Reading substitutions in a minibinder for HU-alpha

The starting design is a helical minibinder of 75 residues, modelled against the DNA-binding protein HU-alpha from Halomonas.

Target sequence: MRKPELASAIAERADLSKDKASQVLNVILDEITGSVAKGQDVSLIGFGSFTVRERAARTGKNPQTGQPLTIPASKTVAFKPGKALKDAVAK

Starting binder sequence: QSKSTEKAIRKLIKAILELAEEAEDEGVSEKETEEAIKLAIKLFRRLVKGGFSDEEARSAVVASFEIFFEMAKNQ

This is the structural model for those sequences.
């Protein structure tokens, strides 16, 4: 499903203009993005969750010099699908 | 904020809790429900700040959560 189709569904369900529904969808996407950037999980009831995973800093070696170097901590975002979505895919 | 805004937020929270109860068979946790309520309130406040009435913002947020839930069930 593309963004225009999702915006249309919101417009119908909430009795909003298409322009307002597009604004709603953009705000949702911006808020999900902003929350995960802050390290906060986001839950969409019955659909799934966006989670932030952290990998600790670790020590590696410079392949040219053999000297230790620090590989910095990193963050990734993961989507955890809910049961209904997992079941739909398994069919 | 105004009593109208507070009432709209209370109705929003109630609607999200009702969705979580409906989704109980899907294994939704209390933590996931709390996170969804936090998101819903943030969305509501941003929409009102962007020019939506309290009722439009509440309706839009609830509709969005209902659509996400339905999308998962109908796949």
């Amino acid at each position: 499903m593309r963004k225009p189709e999702l915006a249309s569904a919101i417009a119908e369900r909430a009795d909003l203009s298409k322009d307002k529904a597009s604004q709603v969808l953009n705000v949702i996407l911006d808020e999900i993005t902003g929350s995960v950037a802050k390290g906060q999980d986001v839950s969409l009831i019955g659909f799934g969750s966006f989670t932030v995973r952290e990998r600790a800093a670790r020590t590696g070696k410079n392949p040219q010099t053999g000297q230790p170097l620090t590989i910095p901590a990193s963050k990734t975002v993961a989507f955890k699908p809910g049961k209904a979505l997992k079941d739909a895919v398994a069919k | 904020q105004s009593k109208s805004t507070e009432k709209a937020i209370r109705k929003l929270i109630k609607a999200i809790l009702e969705l979580a109860e409906e989704a109980e068979d899907e294994g939704v946790s209390e933590k996931e429900t709390e996170e969804a309520i936090k998101l819903a309130i943030k969305l509501f406040r941003r929409l009102v700040k962007g020019g939506f009435s309290d009722e439009e913002a509440r309706s839009a947020v609830v509709a969005s959560f209902e659509i996400f839930f339905e999308m998962a069930k109908n796949q």

The binder sits mainly on its second and third helices, covering the target's nonpolar I10, V24, V27, I28, I45 and F47 and forming salt bridges with its R13, K20 and E31. All structures and effects here are computed, and none has been checked by experiment. Each mutant is compared with the template, the best design so far. Residues belong to the binder unless assigned to the target.

What happens with L19→K in helix 1 and E70→F in helix 3?

Prediction: Binding is weaker. F70 rests against target R13 but cannot make the salt bridge that E70 did, while K19 loses the leucine's faint contact with target I45. Either change could be responsible.

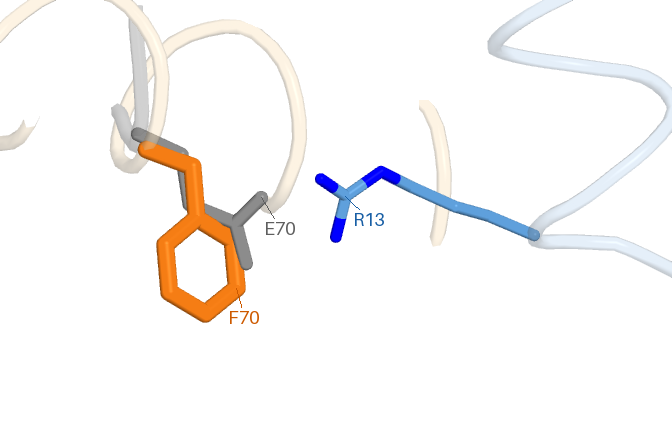
E70→F beside target R13, with the old side chain in gray, the new one in orange and target residues in blue. In every panel, a dashed line is a polar contact in that particular model; a bond that most other predictions lack is treated as absent in the text.

How does the binder fare with R46→F in helix 2 and F68→Y in helix 3?

Prediction: The effect is strongly negative, and no reliable complex emerges. Phenylalanine cannot reproduce R46's salt bridge with target E31. Tyrosine adds a hydroxyl where F68 meets the nonpolar target I28 and L44. Both are plausible costs, and this mutant cannot separate them.

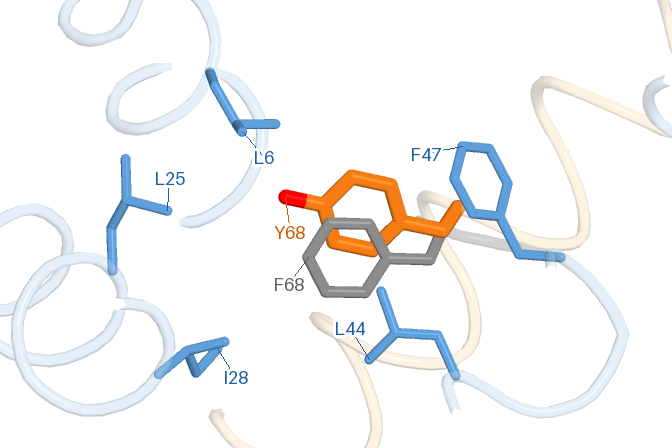
F68→Y with target L6, L25, I28, L44 and F47.

What does L39→R do in helix 2?

Prediction: It weakens binding. L39 lies against target E31, but arginine forms no salt bridge there, instead touching target V42 and hydrogen bonding to the backbone of target D41. E32 and A36 lose contacts with target S43, so the long, charged side chain may unsettle the fit along this strand.

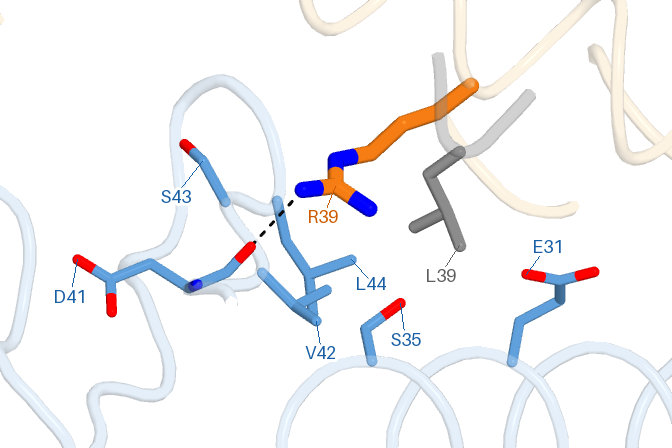
L39→R with target E31, S35, D41, V42, S43 and L44.

What follows from K42→R in helix 2 with A60→G in helix 3?

Prediction: Binding is essentially unchanged. R42 trades the lysine's hydrogen bond to target Q40 for a salt bridge with target E31. Without alanine's methyl group, G60 only grazes target V24 and its neighbors. The changes may be harmless or may offset each other.

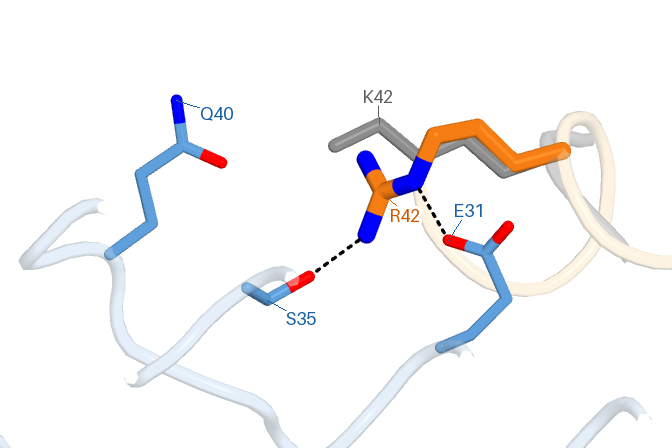
K42→R with target E31, S35 and Q40.

What about A60→W alone?

Prediction: Binding is much weaker, with no dependable placement of the binder. A60 sits directly against target V24, and there is probably too little room between the helices for tryptophan's rings.

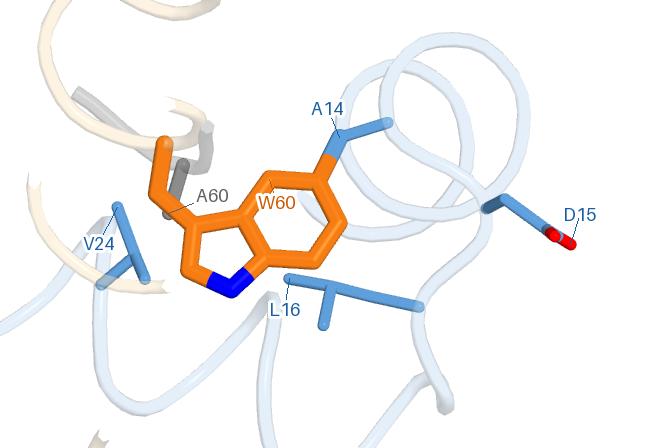
A60→W with target A14, D15, L16 and V24.

What is the effect of L43→S in helix 2?

Prediction: It is positive, and this mutant becomes the template. Leucine presses against target V27, I28 and E31, whereas serine hardly reaches them. Elsewhere, L19 settles onto target I45 and K31 pairs with target D41, although some other contacts disappear. Losing nonpolar contact usually costs something, so the local change does not explain the gain. Perhaps a smaller side chain lets the binder seat itself better.

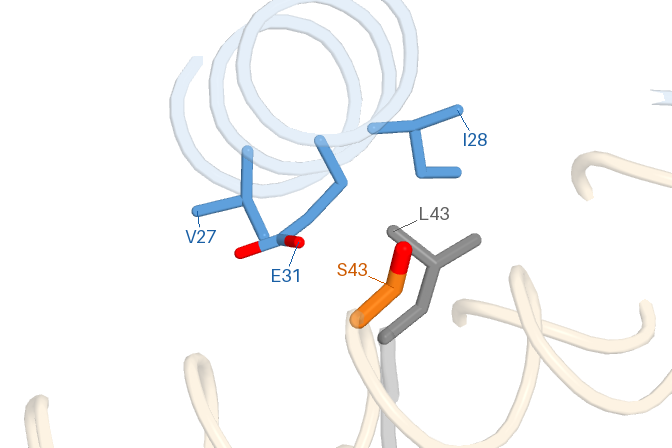
L43→S with target V27, I28 and E31.

How do F69→Y and E70→D in helix 3 compare with this template?

Prediction: The effect is neutral. Y69 covers target G46 as phenylalanine did, and the shorter D70 still forms a salt bridge with target R13. Keeping the ring and the negative charge appears sufficient.

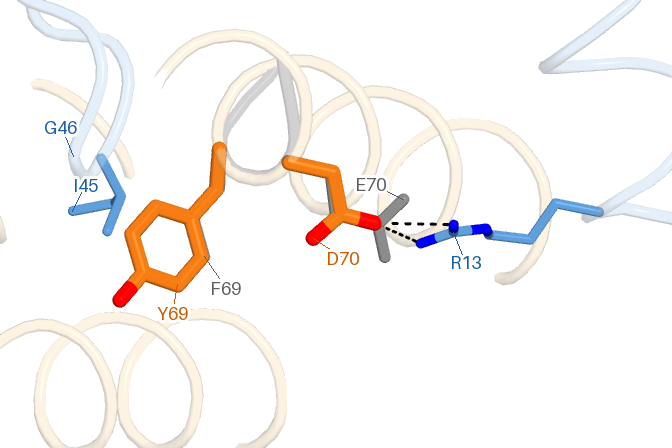
F69→Y and E70→D with target R13, I45 and G46.

What comes of A20→M in helix 1 with I67→M in helix 3?

Prediction: The pair has a negative effect. M20 makes fuller contact with target I45 than alanine did. M67 keeps the isoleucine's contacts with target A9 and I10 but exchanges target R13 for target L6. Polar contacts also rearrange, with E26 losing its hydrogen bond to target A84 and K31 its salt bridge to target D41. The longer side chains may shift the binder, though neither is tested alone.

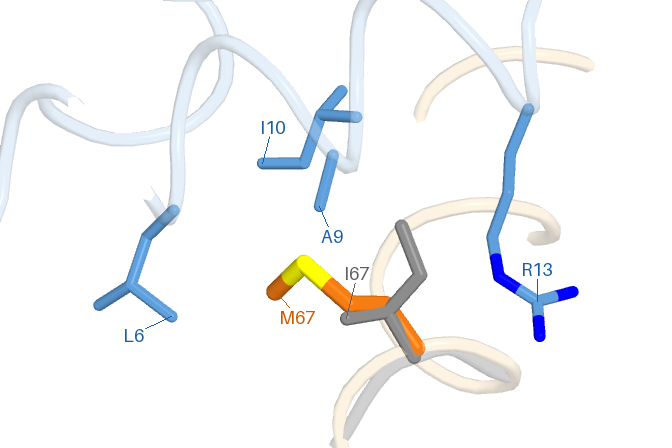
I67→M with target L6, A9, I10 and R13.

What does F52→L do in the loop between helices 2 and 3?

Prediction: Binding stays about level. The ring lies against target K20, Q23 and V24, which leucine only brushes. L47 picks up contact with target Q23, possibly compensating. The template keeps F52.

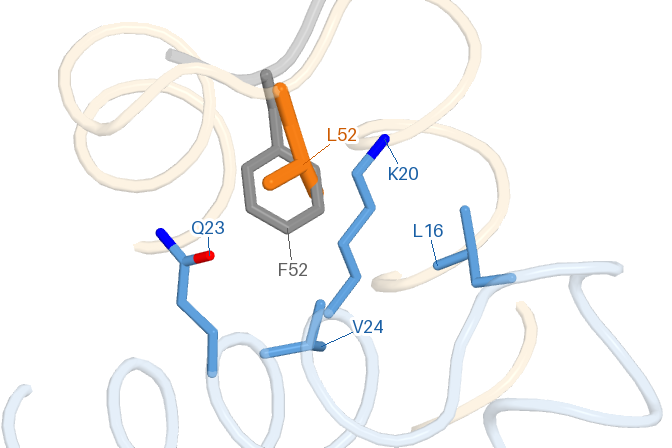
F52→L with target L16, K20, Q23 and V24.

What results from L47→R in helix 2 with F65→L in helix 3?

Prediction: Binding is far weaker, and the model finds no convincing arrangement. L47 covers target V24 and V27, a nonpolar patch poorly suited to arginine's charge. F65 only skims target S43, but its ring could support the binder's own fold, so the blame remains uncertain.

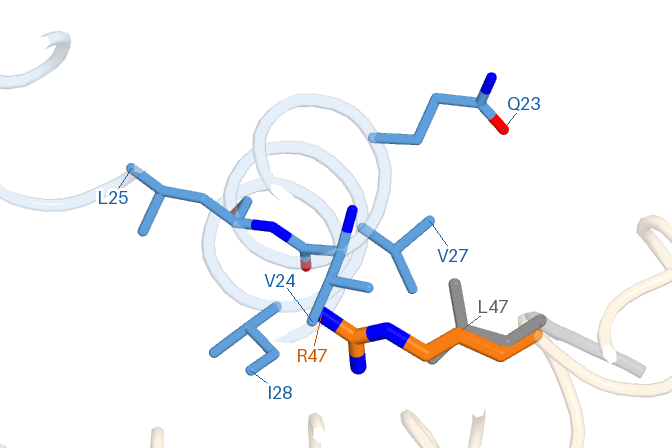
L47→R, laid onto the earlier design's pose, with target Q23, V24, L25, V27 and I28.

What if the loop substitutions E26→Y and F52→L are combined?

Prediction: Binding is stronger, and both carry forward into the template. Y26 gives up the glutamate's hydrogen bond to the backbone of target A84 and lies against target K83 and A84. L52 again makes only light contact. Since F52→L alone is neutral on the same template, the tyrosine probably supplies the gain, its broad ring suiting the alanine and the lysine's hydrocarbon stem.

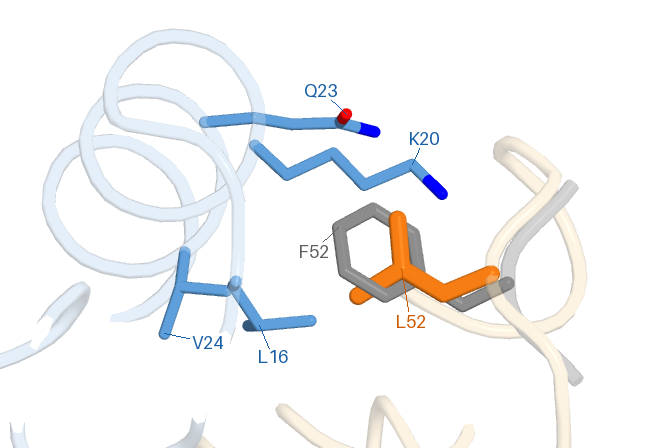
F52→L with target L16, K20, Q23 and V24.

How does A36→Y in helix 2 turn out?

Prediction: Its effect is large and negative. Tyrosine retains the alanine's contact with target I45 and also reaches target L44. However, I16 and L19 come away from target I45, and F65 from target L44. The ring seems to act as a wedge, gaining contact for itself while separating other surfaces.

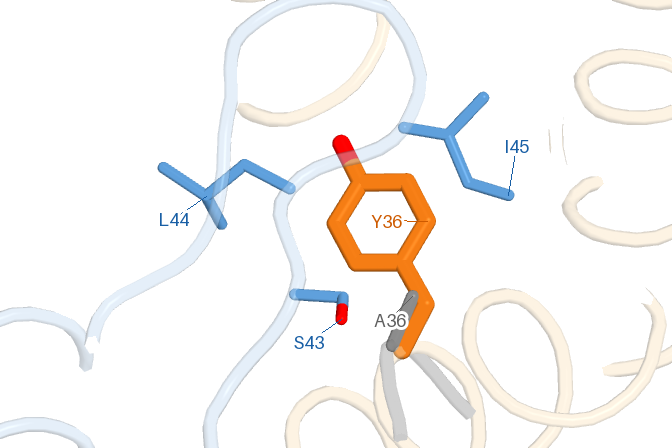
A36→Y with target S43, L44 and I45.

What is the outcome of S59→K with A60→G in helix 3?

Prediction: There is little change. K59 leans on target A14, which serine scarcely meets, while G60 again loosens the contact with target V24. Position 60 apparently tolerates shrinking.

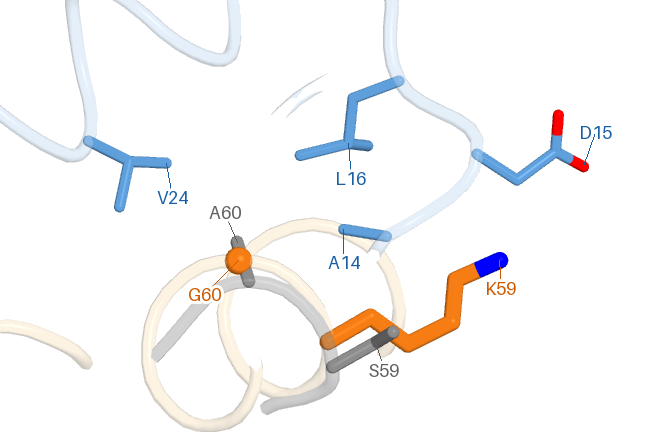
A60→G and S59→K with target A14, D15, L16 and V24.

What happens when helix 2 takes E35→L and G50→D?

Prediction: Binding is much the same. L35 removes a negative charge near target D41 while still touching it, but sacrifices a hydrogen bond to target S43. These effects may cancel. D50, like the glycine, stays at the fringe near target Q23.

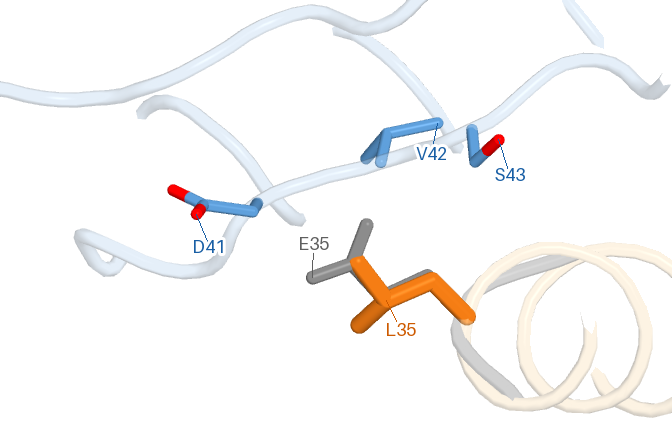
E35→L with target D41, V42 and S43.

What does S59→K do by itself?

Prediction: The effect is negligible. This time lysine, like serine, makes only glancing contact with target A14, suggesting a peripheral position. The template keeps S59.

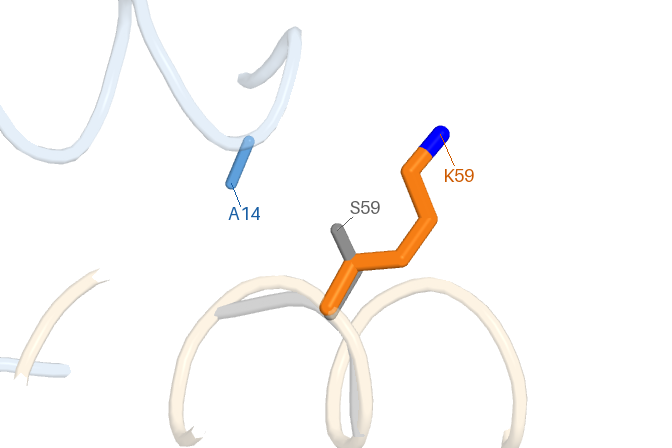
S59→K beside target A14.

How does R46→M in helix 2 fare with A60→V in helix 3?

Prediction: Binding is sharply weaker, and no trustworthy complex forms. Methionine removes the charge that pairs R46 with target D30 and E31 in this template. Branched valine may crowd target V24, consistent with the results for tryptophan and glycine. Either could account for the loss.

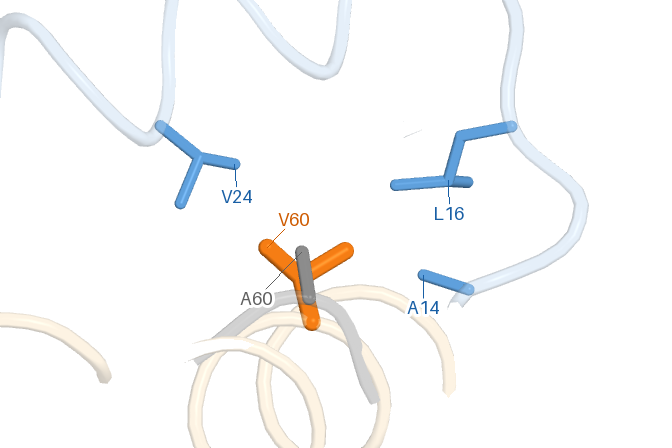
A60→V with target A14, L16 and V24.

The best design overall carries E26→Y, L43→S and F52→L. Its predicted binding is stronger than that of the starting design, and its interface is modelled with confidence.

Final binder sequence: QSKSTEKAIRKLIKAILELAEEAEDYGVSEKETEEAIKLAIKSFRRLVKGGLSDEEARSAVVASFEIFFEMAKNQ

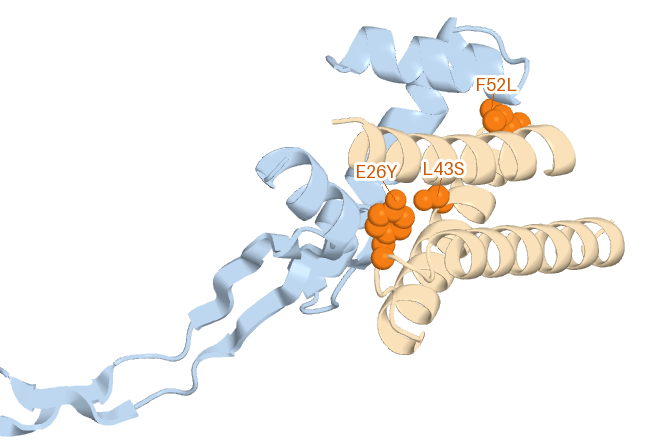
The final complex, with the target in pale blue, the binder in pale orange and side chains that differ from the start as orange spheres.

For this target, the predictions favor a close-fitting nonpolar center bordered by complementary charges. L47, I67 and F68 cover the target's nonpolar helical surface, while I16, L19 and A36 gather around target I45. Position 36 favors alanine over tyrosine, position 60 accepts alanine or glycine, and position 43 does better with serine than leucine. Tyrosine at 26 appears to suit target K83 and A84, and leucine at 39 is preferred to arginine.

At the borders, the predictions favor keeping R46 opposite target D30 and E31, and an acidic residue at 70 opposite target R13, although the evidence comes from paired substitutions. Positions 52 and 59 tolerate the replacements tried. The clearest thing to avoid is bulk at 36 or 60. Charge at 47, a hydroxyl at 68 and loss of the positive charge at 46 are also suspect, though none is tested in isolation.